Client: The target is the bacterial small ribosomal subunit protein bS20: MANHKSALKRIRQSEKRTARNRHIRSTMRNLVKQVREAAGKKDGETAKNALDRAVPFINKAASKGVIHKATASRKISRLTKLVNELA

The starting nanobody, numbered sequentially along its chain, is: QVQLQESGGGLVQAGGSLRLSCAASGSISSNAFLGWYRQAPGKQRELVAVIDSIGPYYADSVKGRFTISRDNAKNTVYLQMDSLRPEDTAVYYCNALILGGRPAAYWGQGTQVTVSS

Here is the predicted structure of the unmutated complex.
Amino acid sequence: MANHKSALKRIRQSEKRTARNRHIRSTMRNLVKQVREAAGKKDGETAKNALDRAVPFINKAASKGVIHKATASRKISRLTKLVNELA
Amino acid sequence: QVQLQESGGGLVQAGGSLRLSCAASGSISSNAFLGWYRQAPGKQRELVAVIDSIGPYYADSVKGRFTISRDNAKNTVYLQMDSLRPEDTAVYYCNALILGGRPAAYWGQGTQVTVSS
């Protein structure tokens, strides 16, 4: 006999994970946007502050499997280069 | 508009503990990034710890000694600082990065932490 309670628990956990992953992607996009916007304004201090928040978040997103590690490294490298060019 | 007020700084002997608090006024959602920076005299402001929707992050220099936590009911973020060292002496600033339609970063005025040997 299939375990009905076990199946329902798996569905609820899958829905939680899906919602969390969507939130992580949206938050990551907003953080990247803040870095780019500050850099576009040539505001080095604000760009560095935004980068300080973006890098740990992108790495955490990769460790949770929301994006591949190679993708995370590329995003971080490009954002870091962008901010460093302001100096 | 968000205002941040730090408290809990002071003078403590090396090896001691302090708990910093940052009370936020205004609207702070679960999407806000809350964190602590510090600045020692003659040095650049550096990130100490952040807490966001997916967990905490710590600078290597404080990992294992400091713990960041958040009480959403009180709109307050905490930094528990244990095993304090003289090199932790700095002004500690609370920072909030709020995302959404009108993204903005907010800073507190800072609280002094002095660790004597």
């Amino acid at each position: 006999m299939a375990n009905h309670k076990s199946a329902l628990k798996r569905i609820r956990q899958s829905e939680k994970r899906t919602a969390r992953n969507r939130h992580i992607r949206s938050t990551m996009r907003n953080l990247v946007k803040q870095v780019r916007e500050a850099a576009g304004k040539k505001d080095g201090e604000t760009a560095k502050n935004a980068l300080d928040r973006a890098v740990p978040f992108i790495n955490k997103a990769a460790s949770k499997g929301v994006i591949h590690k190679a993708t995370a490294s590329r995003k971080i490298s490009r954002l870091t280069k962008l901010v460093n060019e302001l100096a | 508009q968000v205002q941040l007020q730090e408290s809990g700084g002071g003078l403590v002997q090396a090896g001691g503990s302090l708990r910093l608090s940052c009370a936020a006024s205004g609207s702070i959602s679960s999407n806000a990034f809350l964190g602590w920076y510090r600045q020692a005299p003659g040095k650049q402001r550096e990130l100490v710890a952040v807490i966001d929707s997916i967990g905490p992050y710590y600078a290597d220099s404080v990992k294992g000694r400091f713990t960041i936590s958040r009480d959403n009911a009180k709109n307050t973020v905490y930094l528990q600082m244990d095993s304090l060292r003289p090199e932790d002496t700095a002004v500690y600033y609370c920072n909030a990065l709020i995302l959404g339609g009108r993204p903005a970063a907010y800073w507190g005025q800072g609280t002094q932490v002095t660790v004597s040997s």

Consultant: Nothing here has been measured; the structures and all changes in binding are computed predictions.

Client: What happens with tyrosine in place of the binder's Leu97, a CDR3 residue that rests against target Arg53?

Consultant: Predicted affinity rises, and this mutant becomes the reference. Tyr97 keeps Arg53, reaches target Asn49 and Ala50, and hydrogen-bonds to Gln34. A broad ring with a polar tip probably suits this partly polar surface, though binder Tyr37 loses its bond to Asn49.

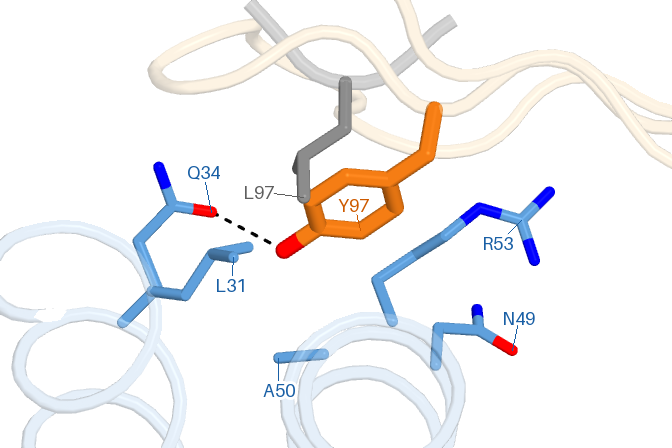
Tyrosine in place of Leu97 near target Gln34, Asn49 and Arg53, with the old side chain gray, the new one orange and target residues blue. These views use one predicted model apiece and draw its polar contacts as dashes; the text counts only contacts that most of the models share.

Client: And phenylalanine in place of Gly55? That CDR2 glycine's backbone hydrogen-bonds to target Lys60.

Consultant: Computed binding goes down sharply, and no reliable complex emerges. In this setting, the loop may struggle to accommodate a large ring.

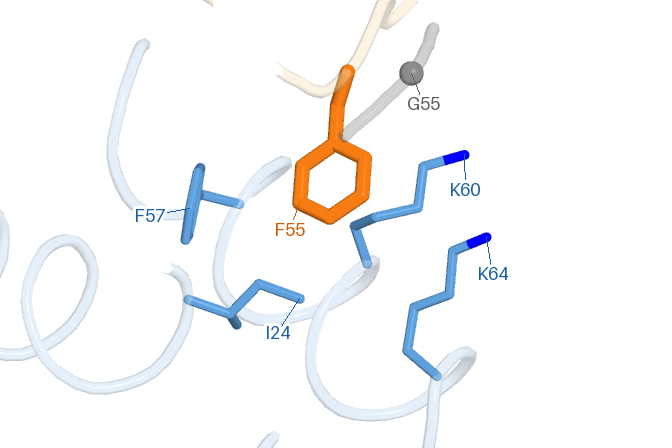
Phenylalanine in place of Gly55, near target Phe57 and Lys60.

Client: Take leucine in place of Gly55, valine in place of binder Pro56, which grazes target Lys60, and leucine in place of Tyr97, which bonds to target Gln34.

Consultant: That scores below the reference. Leu55 lies against target Phe57 and Lys60, Val56 finds no lasting partner, and Leu97 touches only Arg53. Undoing the earlier tyrosine gain is a likely cost, but the three mutations are not separated.

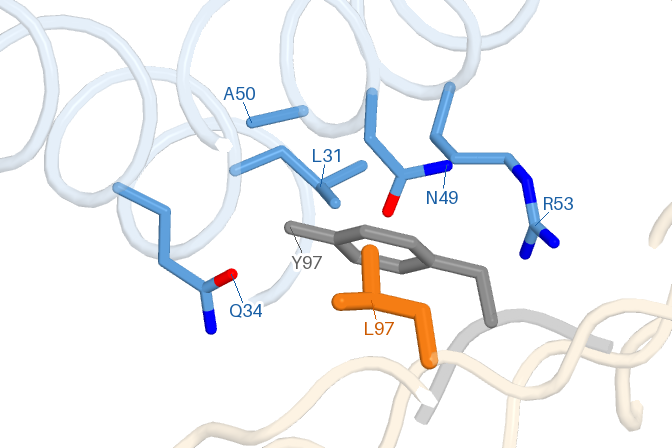
Leucine in place of Tyr97, with target Gln34, Asn49, Ala50 and Arg53.

Client: What about leucine in place of Tyr57? This CDR2 ring contacts target Pro56 and Lys60 and hydrogen-bonds to Asn59.

Consultant: Predicted affinity falls steeply, with no dependable pose. Leucine has neither the flat face nor the hydroxyl, and either could matter here.

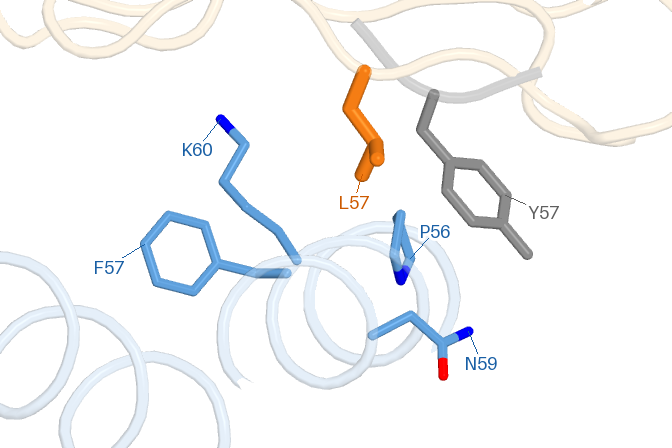
Leucine in place of Tyr57, beside target Pro56, Asn59 and Lys60.

Client: Suppose tyrosine goes in place of Leu34, Gly35 and Asn95. The CDR1 pair has no stable target contact, while Asn95 in CDR3 hydrogen-bonds to target Arg53.

Consultant: Computed binding goes down, and the nanobody docks differently. Tyr35 bonds to target His23, but the other two rings find no steady partner. So much added bulk may distort the binding face.

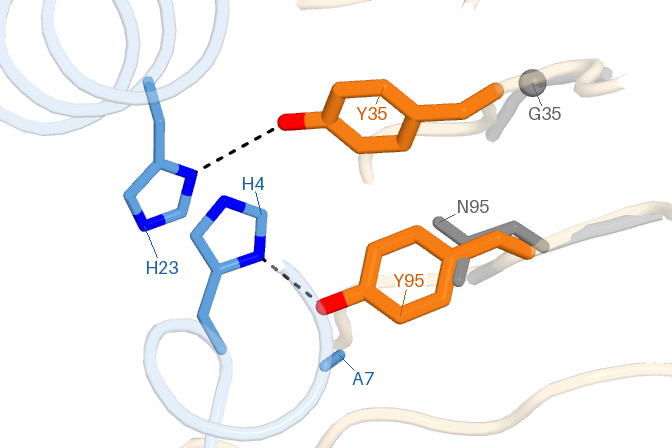
Tyrosine in place of Gly35 and Asn95, with the old binder laid onto the new pose near target His4, Ala7 and His23.

Client: How about glycine in place of Ile54 and asparagine in place of Ala105? The CDR2 isoleucine meets target Ile24, Phe57, Lys60 and Lys64; the CDR3 alanine touches target Asn49.

Consultant: This mutant scores far below the reference and cannot be placed with confidence. Stripping a hydrophobic side chain from that largely greasy patch is a plausible cause, though Asn105 may contribute.

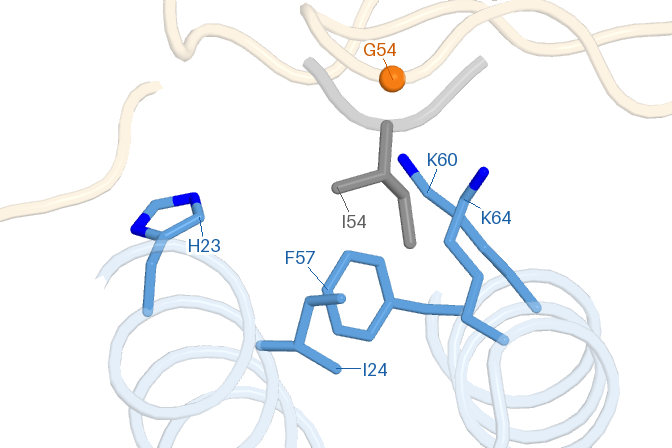
Glycine in place of Ile54, near target Ile24, Phe57, Lys60 and Lys64.

Client: Consider leucine in place of Phe33, isoleucine in place of Tyr57 and alanine in place of Gly100. Phe33 in CDR1 contacts target Thr27, Leu31, Arg53 and Phe57; Tyr57 covers target Pro56; Gly100 in CDR3 brushes target Gln34.

Consultant: Predicted affinity falls a long way, leaving no trustworthy pose. Losing Tyr57 was costly alone and could explain this, so we learn little about the other two positions.

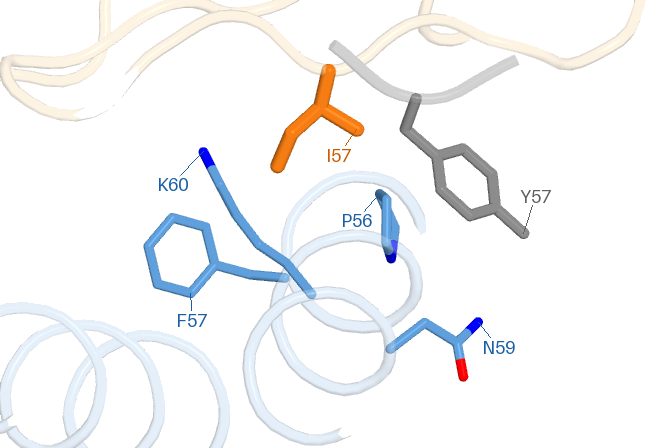
Isoleucine in place of Tyr57, beside target Pro56, Asn59 and Lys60.

Client: What of aspartate in place of Tyr57, phenylalanine in place of Ala96 and arginine in place of Tyr97? Both tyrosines hydrogen-bond to the target, while Ala96 makes no steady contact.

Consultant: Computed binding goes down heavily, again without a credible complex. Two contacting rings disappear at once, and Arg97 might be repelled by target Arg53, but no single cause is isolated.

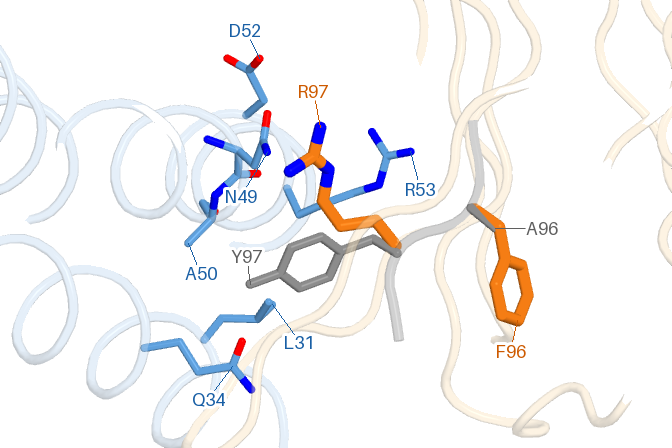
Arginine in place of Tyr97 and phenylalanine in place of Ala96, laid onto the earlier pose near target Gln34, Asn49 and Arg53.

Client: And phenylalanine in place of Gly55, whose backbone bonds to target Lys60, together with aspartate in place of Ala105, which touches target Asn49?

Consultant: Predicted affinity rises, giving a new reference. The pose shifts: Asp105 forms a salt bridge with target Arg53 and a hydrogen bond to Gln34, while Phe55 leans on Lys60. Since Phe55 alone was so damaging, the aspartate makes the difference, perhaps by anchoring a pose that has room for the ring.

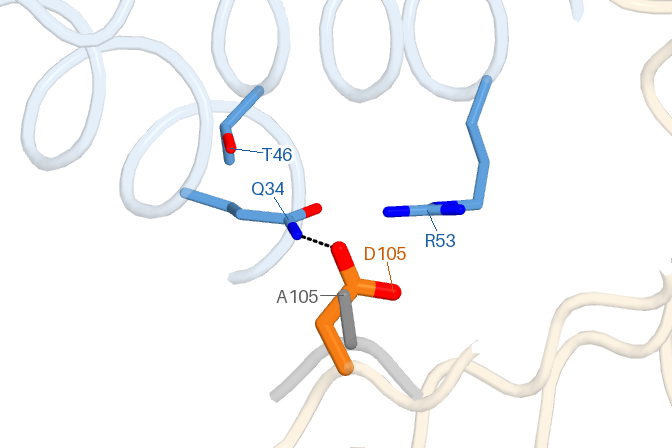
Aspartate in place of Ala105, with the old binder laid onto the new pose near target Gln34, Thr46 and Arg53.

Client: What does leucine in place of Phe33 do alone? The ring still contacts target Thr27, Leu31, Arg53 and Phe57.

Consultant: It scores above the reference and replaces it. Leu33 gives up Arg53 but keeps the other three, while binder Val50 and Asp52 gain contact with target Phe57. The smaller side chain may let these neighbors settle closer.

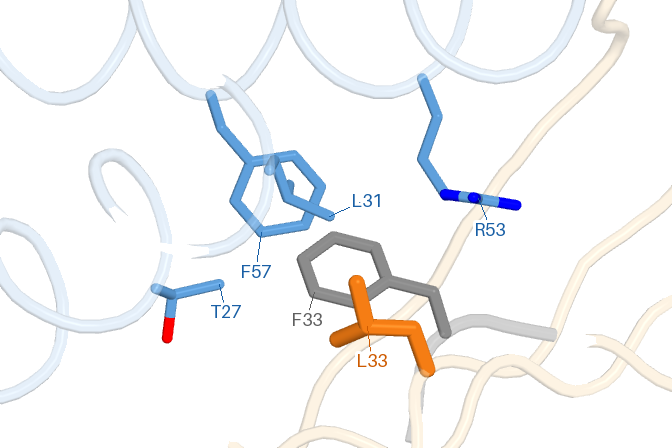
Leucine in place of Phe33, among target Thr27, Leu31, Arg53 and Phe57.

Client: Now phenylalanine in place of that Leu33, with asparagine in place of Asp52 and aspartate in place of Pro56 in the binder's CDR2. Asp52 touches target Phe57; Pro56 has no regular partner.

Consultant: Computed binding goes up, and all three are carried forward. Phe33 regains target Arg53, and binder Ile54 and Phe55 both pick up target Phe57. Neither Asn52 nor Asp56 holds a steady contact, so they may act indirectly through loop shape. Position 33 seems to accept either hydrophobic residue, depending on its neighbors.

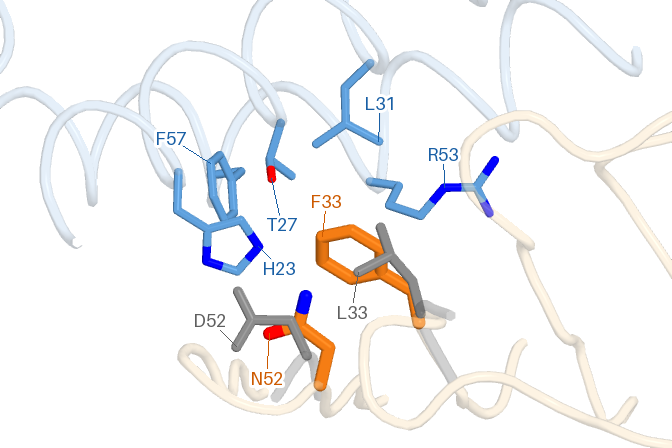
Phenylalanine in place of Leu33 and asparagine in place of binder Asp52, near target Thr27, Leu31, Arg53 and Phe57.

Client: What about aspartate in place of Tyr57 and asparagine in place of both Pro103 and Asp105? Tyr57 sits on target Pro56, Pro103 in CDR3 has no stable contact, and Asp105 holds target Gln34 and Arg53.

Consultant: Predicted affinity falls, and the pose moves. Asp57 still meets target Pro56, Asn103 skims Asn30 and Gln34, and Asn105 bonds to Asn49 instead. Framework Tyr37 also loses its bonds to the target. The missing salt bridge and missing ring are both suspects.

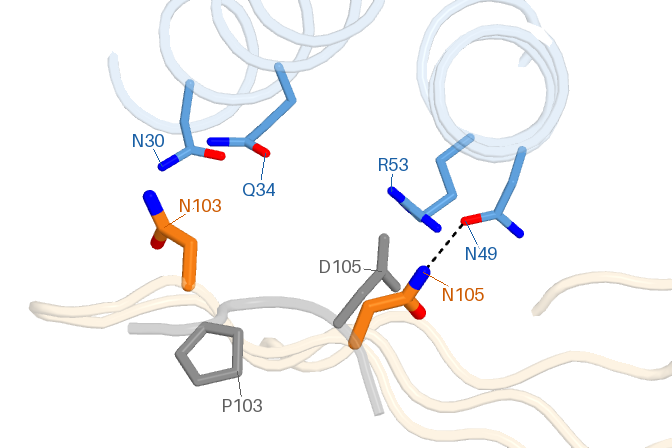
Asparagine in place of Asp105 and Pro103, near target Asn30, Gln34, Asn49 and Arg53.

Client: Take tyrosine in place of Phe33, glycine in place of Phe55 and alanine in place of Asp105. Both rings contact target Phe57, and the aspartate pairs with target Arg53.

Consultant: The mutant scores far below the reference, with no convincing pose. It undoes an earlier favorable pair and brings a hydroxyl toward a hydrophobic patch; either might be responsible.

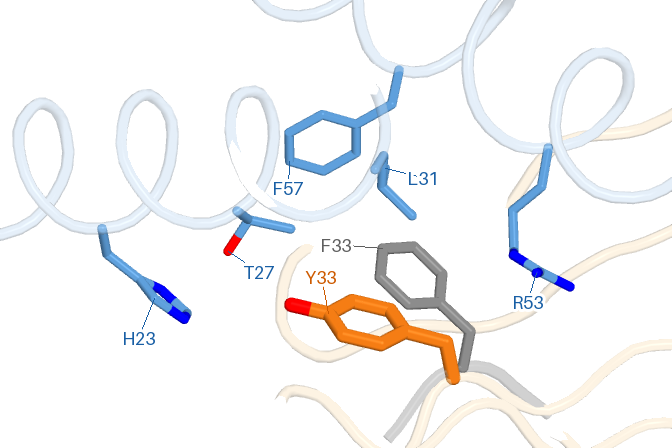
Tyrosine in place of Phe33, laid onto the earlier pose among target Thr27, Leu31, Arg53 and Phe57.

Client: How about proline in place of Ser53, leucine in place of Phe55 and phenylalanine in place of Tyr97? The CDR2 serine grazes target His23, Phe55 covers target Pro56, Phe57 and Lys60, and Tyr97 now bonds to target Asn30.

Consultant: Computed binding is about level, so the reference stays. Pro53 makes no lasting contact, Leu55 keeps all three partners, and Phe97 loses Asn30 but retains target Leu31, Gln34 and Arg53. That suggests the ring matters more than the hydroxyl at 97, although effects could be cancelling.

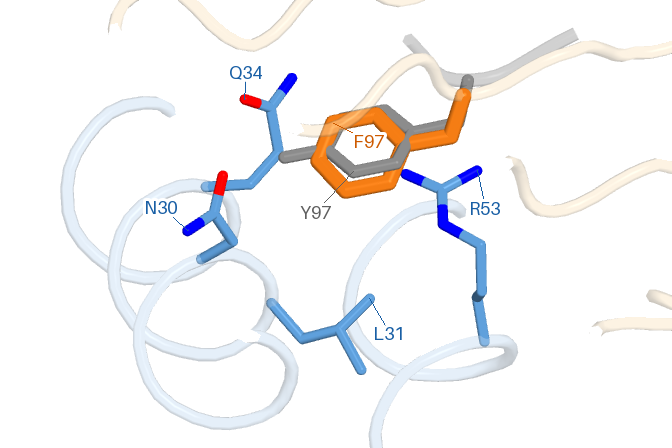
Phenylalanine in place of Tyr97, beside target Asn30, Leu31, Gln34 and Arg53.

Client: And glutamate in place of Asp105, the partner of target Gln34 and Arg53?

Consultant: Predicted affinity is essentially unchanged, and Asp105 is kept. Glutamate makes the same hydrogen bond and salt bridge, so the charge appears to count for more than the length.

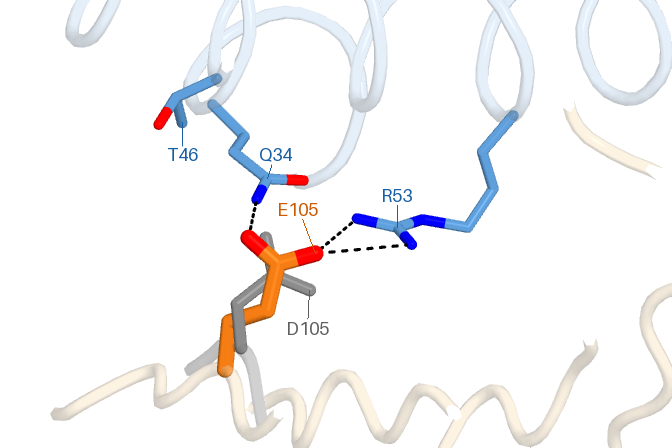
Glutamate in place of Asp105, near target Gln34 and Arg53.

Client: What about tryptophan in place of Phe55, which lies across target Pro56, Phe57 and Lys60?

Consultant: Computed binding goes down. Trp55 reaches target Ile24, Ala61 and Lys64 but leaves Pro56, and binder Leu47 loses a backbone bond to target Asp52. The larger ring may nudge the rest of the interface out of position; touching more residues does not ensure a better fit.

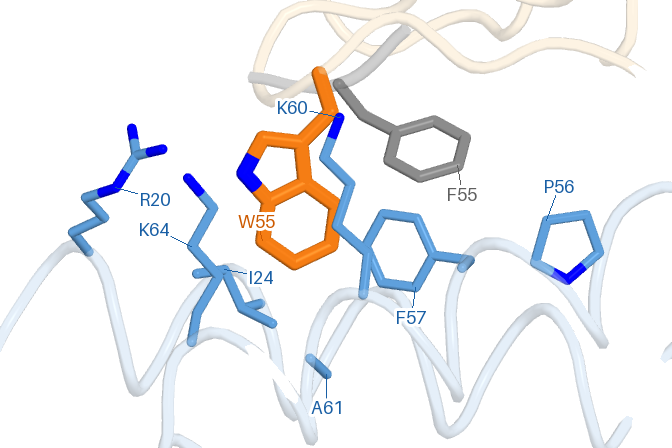
Tryptophan in place of Phe55, among target Ile24, Pro56, Phe57, Lys60, Ala61 and Lys64.

Client: And valine in place of Leu99, which touches target Thr27 and Asn30 from CDR3?

Consultant: It scores about even with the reference, which is retained. Val99 keeps only Asn30, while binder Arg45 gains a backbone hydrogen bond with target Lys48. The Thr27 contact seems minor, or its loss is offset.

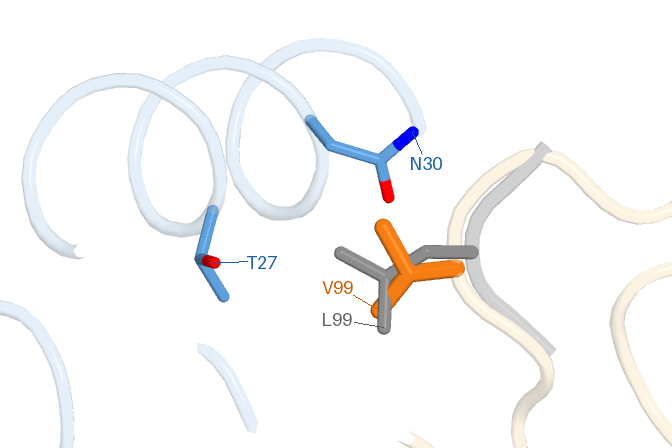
Valine in place of Leu99, beside target Thr27 and Asn30.

Client: Suppose we have tyrosine in place of Ile54 and threonine in place of Tyr57. Ile54 rests on target His23 and Phe57, and Tyr57 on target Pro56.

Consultant: Predicted affinity falls drastically, and no pose is reliable. Tyrosine may crowd position 54, while threonine removes a ring whose loss has repeatedly accompanied decline. Their shares cannot be separated.

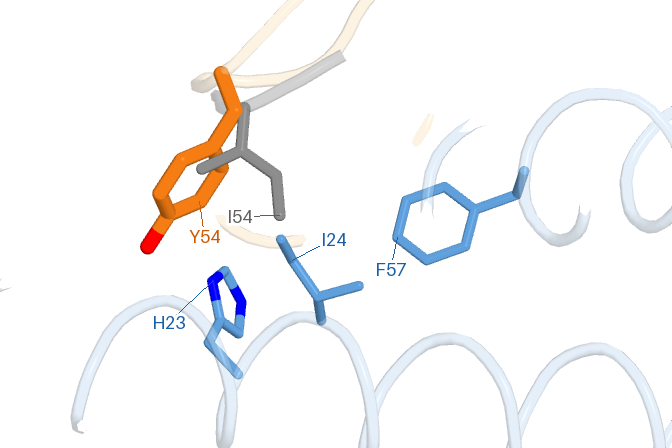
Tyrosine in place of Ile54, laid onto the earlier pose near target His23, Ile24 and Phe57.

Client: Which design is best overall?

Consultant: The one that adds Asn52, Phe55, Asp56, Tyr97 and Asp105 to the starting nanobody. It scores far above the start, with a confidently predicted interface: QVQLQESGGGLVQAGGSLRLSCAASGSISSNAFLGWYRQAPGKQRELVAVINSIFDYYADSVKGRFTISRDNAKNTVYLQMDSLRPEDTAVYYCNAYILGGRPADYWGQGTQVTVSS

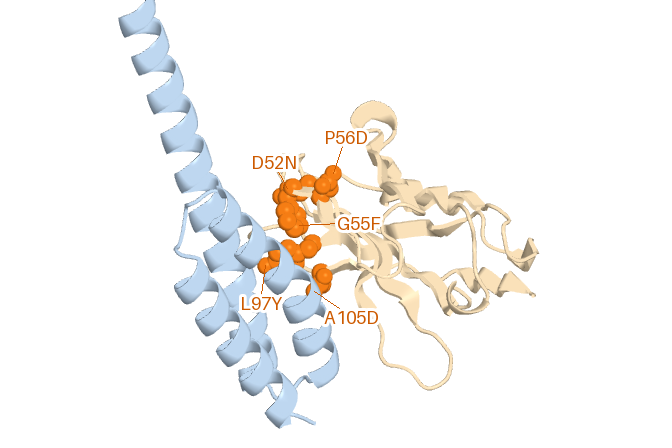
The final complex, with the target pale blue, the binder pale orange and side chains that differ from the start as orange spheres.

Client: So what does this target want from a binder?

Consultant: The predictions favor surrounding target Arg53 with an acid at binder position 105, an aromatic ring at 97, and hydrogen bonds from Tyr37 and Asn95. Around target Phe57 they favor hydrophobic side chains: phenylalanine or leucine at 33, isoleucine at 54, and phenylalanine or perhaps leucine at 55, with that ring tolerated only alongside the acid at 105. Tyr57 is best kept against target Pro56, since every mutant lacking it scores lower, whereas position 99 accepts leucine or valine. Avoid tryptophan at 55, and be wary of neutralizing 105, replacing Ile54 or crowding 34, 35 and 95 with rings, though those three warnings come from combined mutations.